# Design review: a nanobody against a Vibrio ishigakensis A/B barrel protein

The target was the stress-response A/B barrel domain-containing protein from Vibrio ishigakensis.

Target sequence: MTIQHYVLFKLNDSVPSDEVARGMLPFVAKLSGIPGVLSATFSQNGFQRDGNFDLMLQVSLQDKSALETYIAHPIHKRFSAQIQPFIETKVKFDRVMG

Starting nanobody, numbered sequentially along the chain: QVQLVESGGGLVQAGGSLRLSCAASGSIASFDSVGWYRQAPGKQRELVAVITRGGYPGYADSVEGRSTISSDNAKNTVYLQLSSLKPEDTAVYYCNAIAIDEYNGTDFDDYWGQGTQVTVSS

The predicted pose of the binder on its target:
Amino acid sequence: MTIQHYVLFKLNDSVPSDEVARGMLPFVAKLSGIPGVLSATFSQNGFQRDGNFDLMLQVSLQDKSALETYIAHPIHKRFSAQIQPFIETKVKFDRVMG
Amino acid sequence: QVQLVESGGGLVQAGGSLRLSCAASGSIASFDSVGWYRQAPGKQRELVAVITRGGYPGYADSVEGRSTISSDNAKNTVYLQLSSLKPEDTAVYYCNAIAIDEYNGTDFDDYWGQGTQVTVSS
Repeated sequence: MTIQHYVLFKLNDSVPSDEVARGMLPFVAKLSGIPGVLSATFSQNGFQRDGNFDLMLQVSLQDKSALETYIAHPIHKRFSAQIQPFIETKVKFDRVMG
Repeated sequence: QVQLVESGGGLVQAGGSLRLSCAASGSIASFDSVGWYRQAPGKQRELVAVITRGGYPGYADSVEGRSTISSDNAKNTVYLQLSSLKPEDTAVYYCNAIAIDEYNGTDFDDYWGQGTQVTVSS
């Protein structure tokens, strides 16, 4: 059963979200190289609405074991370290797919 | 090939300040980000601060309010000012620079310096 892993980021007000998104592109591209990652996409929010976050990471994972490998993997840890200084808040959602 | 050279480390008493410098052999304006990581004995390397090409800084929680990162493009140097230093800040500090291909955003270079030791005595 594949896993859809979502992370929504709200960034600090002092940094433009397009600056962060552009700087994160190479780190997102490396995520697909982690064993069990089927795809990784990074998206910017499309509309200015109250309550919307700024950026979203979607990672499709082969199974729950792949999710555990992903979280511990040095590539994912480097992605997390590089974006963390710009994050005000993040929320996560894991969807199990049939 | 770009070289990054850190300087400004040393021994300092708790409560003191240091300014670390990262000098690049090429233009720092070509980097998409320049940042500082640190590694204490027995611990994993952690991000301290980063500055984007547009000049926007970001800080790890452990140094927020006690650090300032800045760039001087004319000198090809990025600075990290650390204040209110604690023994827990003792580590080797590494400069890191990321250069993304302007036309292919998935192709990039990841440069690291050799590190500078910071030791904070109680």

All structures and binding outcomes here were computed predictions, and none was measured in the laboratory.

## Y56H/T106V

Predicted binding after Y56H/T106V was much weaker than for the starting design. In the binder's CDR2, Tyr56 had rested against target Val15, Pro16 and Glu19. Histidine stayed on the valine and proline but met Glu19 through a hydrogen bond instead. In CDR3, Val106 touched target Ala29 as threonine had. The smaller ring may have covered the target less well, though these modest differences did not explain so large a loss.

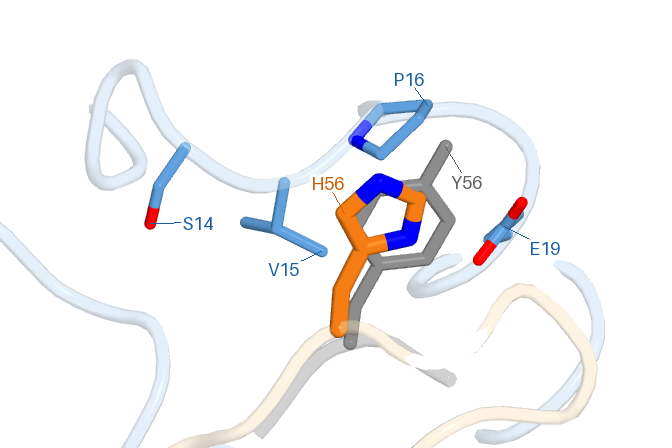
Y56H beside target Val15, Pro16 and Glu19, with the old side chain in gray, the new one in orange and target residues in blue. These views use one predicted model apiece and draw its polar contacts as dashes; the text goes by what most predictions agree on, which may be fewer bonds.

## Y59F/I98L

Y59F/I98L seemed to hurt modelled binding. Binder position 59 only grazed target Gln84 and Pro85 with either ring, and Leu98 took over isoleucine's contact with target Phe27. Elsewhere, hydrogen bonds from binder Ser33 to target Gln82 and from binder Tyr37 to target Arg78 disappeared, and binder Leu47 left target Ala81. Either change may have shifted how the nanobody sat on that helix.

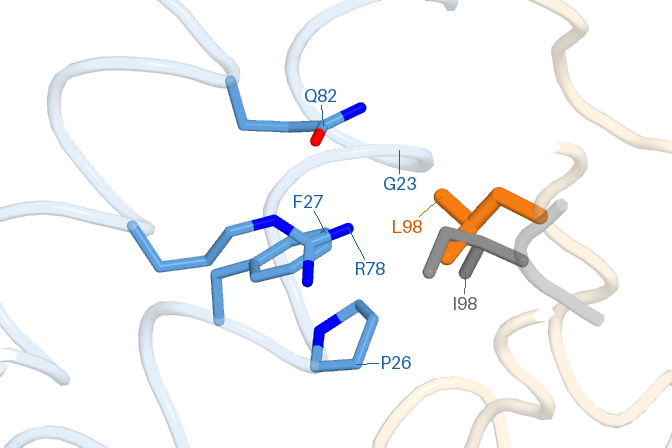
I98L among target Pro26, Phe27, Arg78 and Gln82.

## S33G/G105D

Relative to the running best, still the starting design, S33G/G105D greatly weakened the predicted association. Binder Ser33 had hydrogen-bonded to target Gln82, and binder Gly105 had brushed target Leu25 and Pro26. The variant could not be placed reliably on the target, so there were no new contacts to interpret.

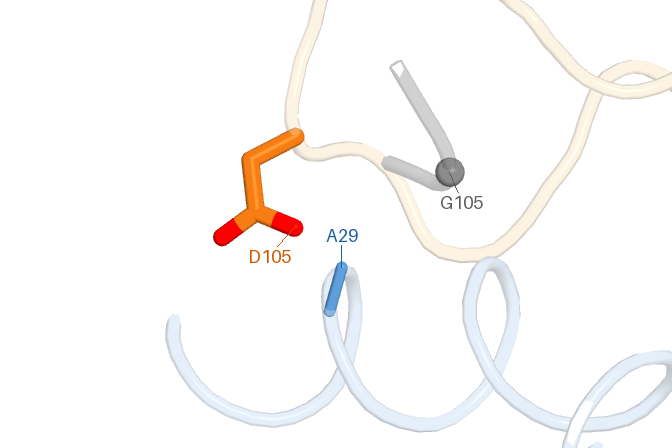
G105D near target Ala29, with the variant superimposed on the earlier design's pose.

## Y59T/T106M

The computed consequence of Y59T/T106M was roughly preserved binding, and the starting design was retained. Binder Thr59 skimmed target Gln84 and Pro85 as tyrosine had, while Met106 traded packing on target Ala29 for a light touch there and at Leu25. Binder Ile98 gained target Pro26 as binder Ile100 lost target Gly23. These small shifts may have offset one another.

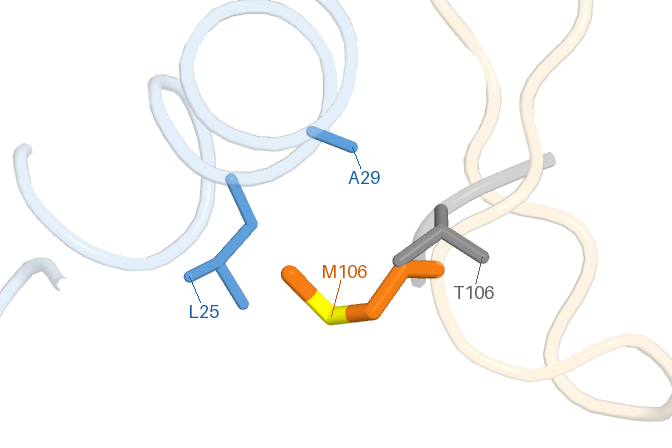
T106M beside target Leu25 and Ala29.

## N96G

The binder was changed by N96G, and predicted binding was impaired. Asn96 in CDR3 had hydrogen-bonded to target Arg78, whereas glycine made no lasting contact. In the binder's framework, Tyr37 also lost its bond to that arginine, and Leu47 came off target Ala81. This isolated change suggested that the asparagine helped hold the arginine within a polar network.

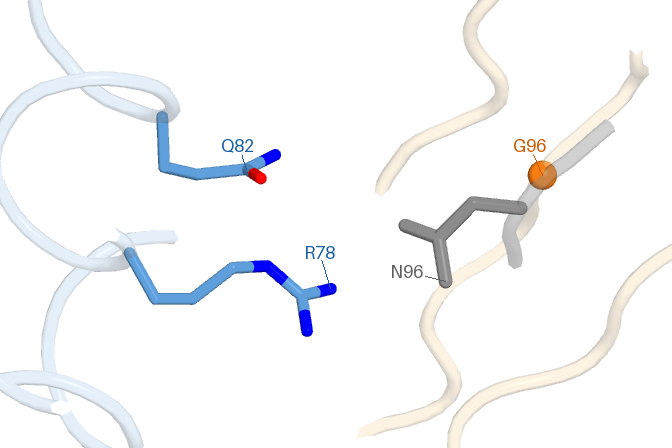
N96G with target Arg78 and Gln82.

## G54R/D107E

G54R/D107E was evaluated for binding, and the prediction was favorable. Binder Gly54 had offered target Glu19 only a backbone hydrogen bond. Arginine kept it, lay along the glutamate and formed a salt bridge with it. Binder Glu107 just reached target Pro26, where aspartate had made no stable contact. The new charge pair was the likelier cause, although it was not tested alone. Both changes entered the running best.

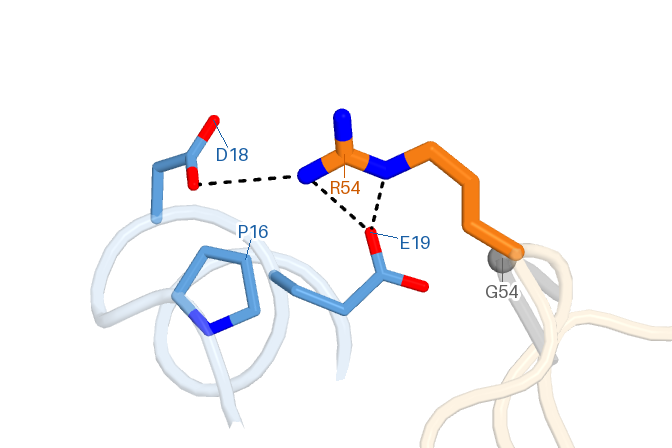
G54R beside target Pro16, Asp18 and Glu19.

## S33F/A99K

Binding after S33F/A99K was predicted to be stronger. In the running best, Ser33 of CDR1 only brushed target Gln82. Phenylalanine reached across target Gly23, Met24, Gln82 and Phe86, plausibly filling a largely nonpolar space between the helices. Binder position 99 had no persistent contact before or after, though an indirect contribution from lysine remained possible. Both changes were carried forward.

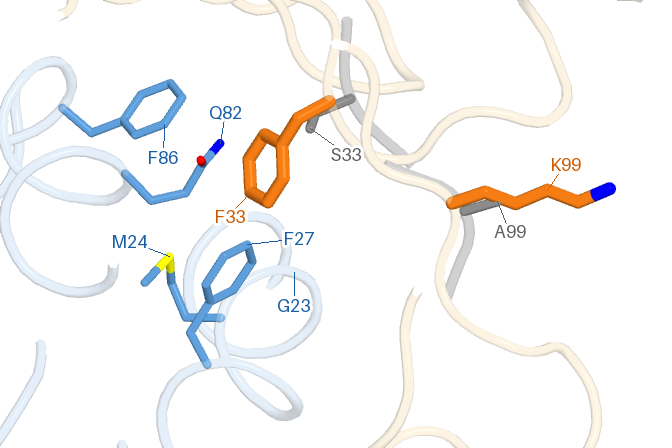
S33F/A99K with target Gly23, Met24, Phe27, Gln82 and Phe86.

## R54Q/D110S

R54Q/D110S seemed to hurt predicted binding badly. Binder Arg54 had formed salt bridges with target Asp18 and Glu19, as had binder Asp110 with target Arg78. With both charges removed, no dependable binding arrangement emerged. Charge pairing probably mattered, but the loss could not be divided between the sites.

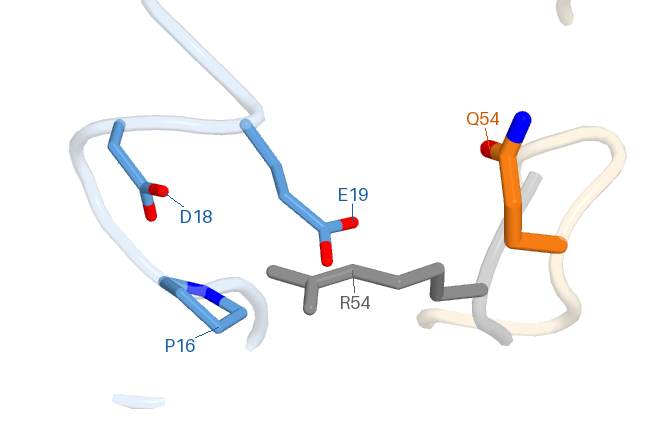
R54Q near target Pro16, Asp18 and Glu19.

## Y56S/F108I

Compared with the running best, Y56S/F108I sharply weakened the modelled association. Binder Tyr56 had covered target Ser14, Val15, Pro16 and Glu19, while serine made only glancing contacts. Binder Ile108 retained phenylalanine's packing against target Pro26, Phe27 and Lys30. Binder Tyr59 lost its backbone hydrogen bond to target Pro85, and binder Ile100 gained target Arg22. Removal of the ring at 56 was the more plausible cause, without clearing F108I.

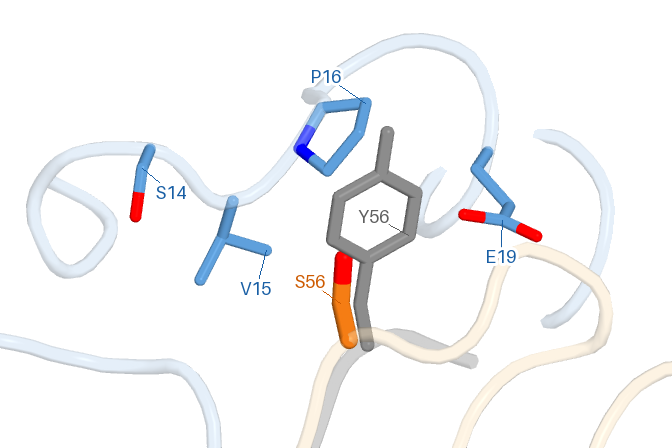
Y56S against target Ser14, Val15, Pro16 and Glu19.

## R54I/T106S

The expected consequence of R54I/T106S was weakened binding. Binder Ile54 lay against target Pro16 and Glu19 but could not replace arginine's salt bridges, and Ser106 loosened the contact with target Ala29. Binder Tyr56 exchanged target Glu19 for Phe86 and a hydrogen bond to the Asp13 backbone. Binder Phe33 and Tyr59 lost their holds on target Gln82 and Pro85, respectively. A hydrocarbon side chain appeared a poorer match for the acidic patch.

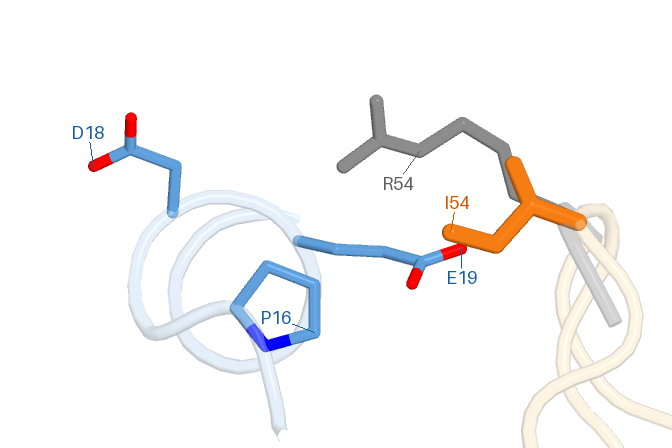
R54I beside target Pro16, Asp18 and Glu19.

## F33K/F108M

Changing the binder by F33K/F108M had essentially no net effect on predicted binding. Binder Lys33 gave up the ring's broad packing but stayed against target Gly23, hydrogen-bonding to its backbone and to target Gln82. Binder Met108 kept target Pro26 and Phe27 but not Lys30, and binder Asp61 gained a hydrogen bond to target Gln84. Polar contacts may have compensated for lost packing. The variant was not adopted.

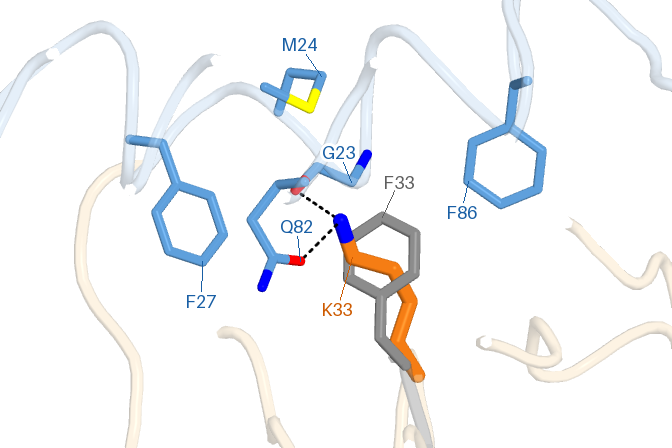
F33K among target Gly23, Met24, Phe27, Gln82 and Phe86.

## G105E/F108M

When G105E/F108M was evaluated, the computed effect on binding was favorable. Binder Glu105 settled against target Leu25, which glycine had only skimmed, and Met108 preserved the packing on target Pro26, Phe27 and Lys30. Since F108M had also appeared in a neutral variant, the added reach at 105 was the likelier source of the gain, though it was not isolated. Both changes joined the running best.

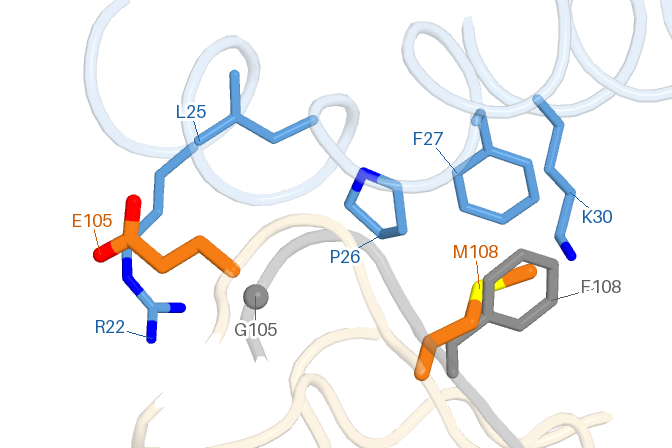
G105E/F108M with target Arg22, Leu25, Pro26, Phe27 and Lys30.

## T52S

Modelled binding after T52S was weaker. Serine in CDR2 kept threonine's hydrogen bond and packing with target Glu19 but no longer reached target Phe86. Binder Phe33 also drew away from target Met24 and Gln82, and binder Arg53 lost its backbone bond to target Glu19. Threonine's methyl group apparently supplied nonpolar contact and steadied its neighbors.

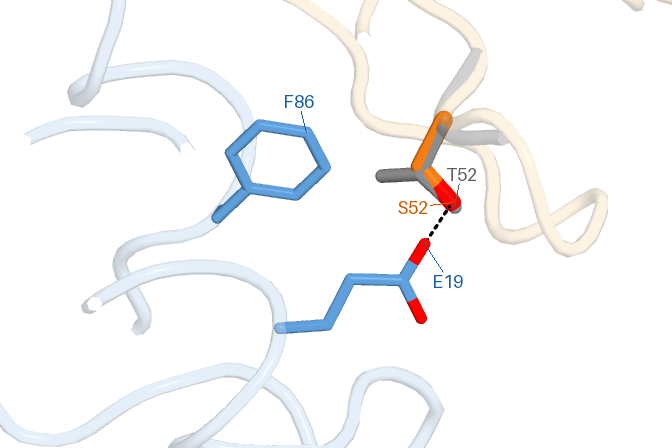
T52S with target Glu19 and Phe86.

## A29S/E105L

A29S/E105L seemed to matter little for predicted binding and was not kept. The binder's position 29 made no sustained contact as alanine or serine. Binder Leu105 lay on target Leu25 as glutamate had, suggesting that side-chain bulk counted for more there than charge.

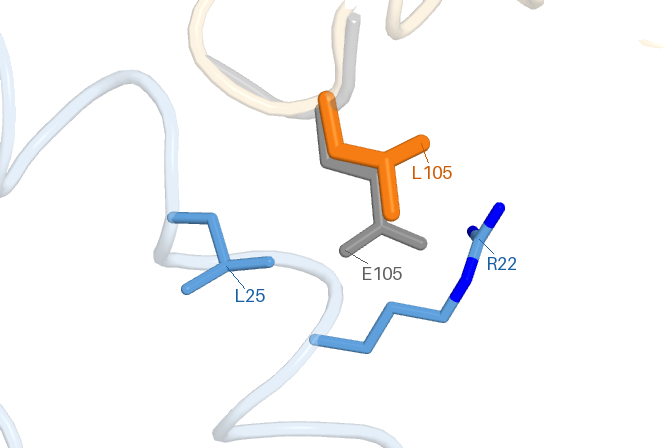
E105L beside target Arg22 and Leu25.

## R54H/M108T

Relative to the running best, R54H/M108T weakened the predicted association. Binder His54 still touched and hydrogen-bonded to target Glu19, but the salt bridges were gone, as expected for a mostly uncharged side chain. The shorter Thr108 kept target Pro26 while losing Phe27 and Lys30. Binder Phe33 also left target Met24, and binder Arg53 lost its backbone bond to target Glu19. Either change could have been responsible.

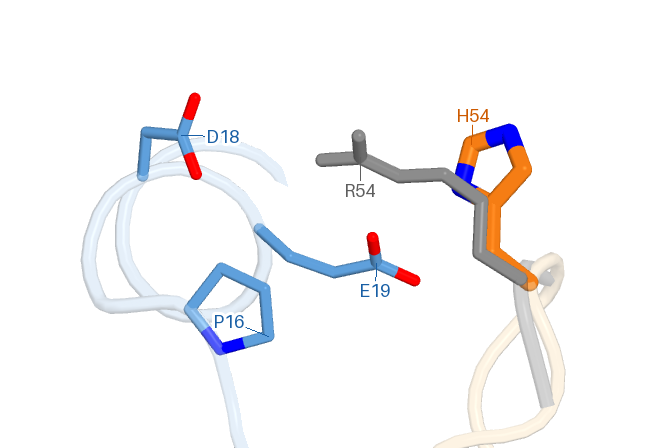
R54H near target Pro16, Asp18 and Glu19.

## E107D

E107D was predicted to leave binding about the same. Either acid at this binder position merely grazed target Pro26. The neutral reversion pointed to G54R as the source of the earlier G54R/D107E gain. The running best retained Glu107.

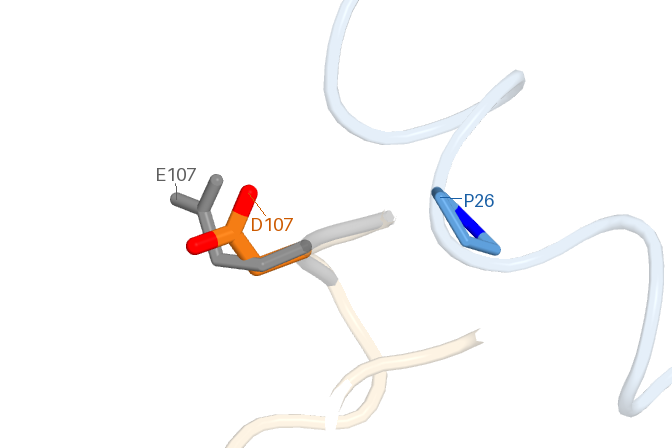
E107D near target Pro26.

## E107V/D110E

The binder was changed by E107V/D110E, and little net effect on computed binding followed. Binder Val107 remained marginal to target Pro26, and Glu110 maintained aspartate's salt bridge with target Arg78. Binder Asn96 lost its bond to that arginine and Met108 slipped off target Lys30, without evident cost. The longer acid appeared tolerable, but neither change was kept.

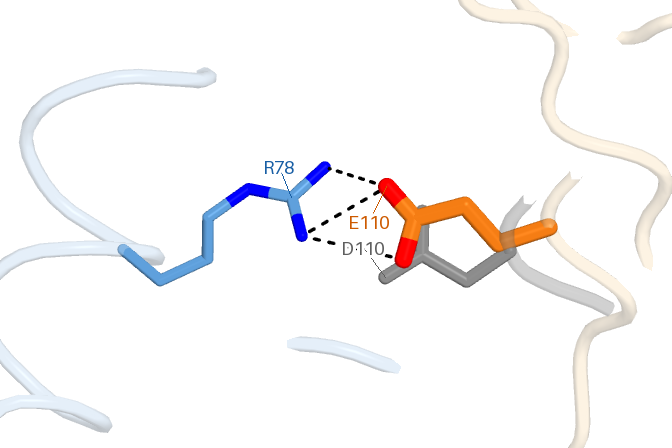
D110E with target Arg78.

## Y59F/N96K

The predicted verdict on Y59F/N96K was unfavorable for binding. Binder Phe59 preserved the backbone hydrogen bond with target Pro85. Binder Lys96, however, put a positive charge beside target Arg78, where asparagine had hydrogen-bonded. Binder Tyr37 lost its bond to that arginine, and binder Phe33 left target Met24. Repulsion was a reasonable explanation, although Y59F had now appeared in two losing variants and could have contributed.

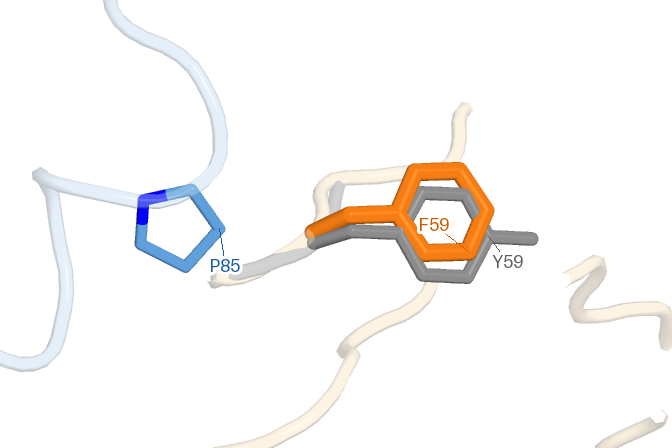
Y59F beside target Pro85.

## P57L

Predicted binding after P57L was stronger, and the change was kept. Pro57 in CDR2 had lightly touched target Phe86, and leucine added only a faint contact with target Ser14. Farther off, binder Tyr37 gained packing on target Ala81, as did binder Leu47 on target Gln82. The local contacts did not explain the gain, but releasing proline's backbone constraint may have let the framework settle closer.

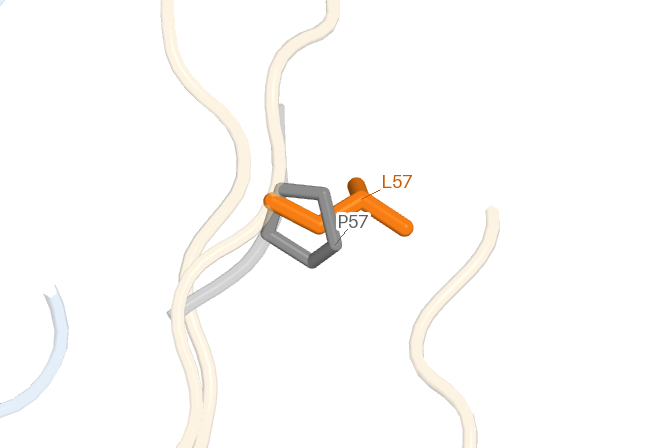
P57L, with no target residue close enough to be drawn.

## G54R/D107E/S33F/A99K/G105E/F108M/P57L

The best design overall combined these changes and was predicted to bind far better than the start, with a confidently modelled interface.

Final sequence: QVQLVESGGGLVQAGGSLRLSCAASGSIASFDFVGWYRQAPGKQRELVAVITRRGYLGYADSVEGRSTISSDNAKNTVYLQLSSLKPEDTAVYYCNAIKIDEYNETEMDDYWGQGTQVTVSS

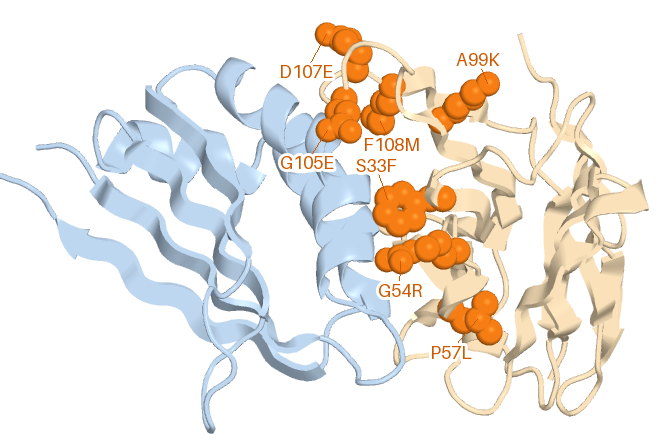
The whole final complex, with the target in pale blue, the binder in pale orange and side chains that differ from the start as orange spheres.

At target Asp18 and Glu19, the predictions favored a positive partner, binder Arg54. They also favored Thr52, which hydrogen-bonded to target Glu19 while touching Phe86, and the broad ring of Tyr56 over the target's Val15–Pro16 loop. Leucine was preferred to proline at binder position 57. Target Arg78 was best served by an acid at binder position 110, with binder Asn96 and Tyr37 as neutral hydrogen-bond partners.

Across the helices, the predictions mostly favored nonpolar coverage. Binder Phe33 reached target Met24, Phe27 and Phe86, although a hydrogen-bonding lysine was tolerated alongside F108M. Binder Leu47 and Val50 covered the region of target Pro85, while binder Ile98, Ile100 and methionine or phenylalanine at 108 covered target Pro26 and Phe27. Glutamate or leucine at binder position 105 reached target Leu25, and binder position 107 was permissive.

The predictions argued against shrinking binder Thr52 or stripping the side chain from Asn96. Less directly, through paired changes, they also disfavored a smaller residue at 56, an uncharged replacement for Arg54 or Asp110, and a positive charge next to target Arg78.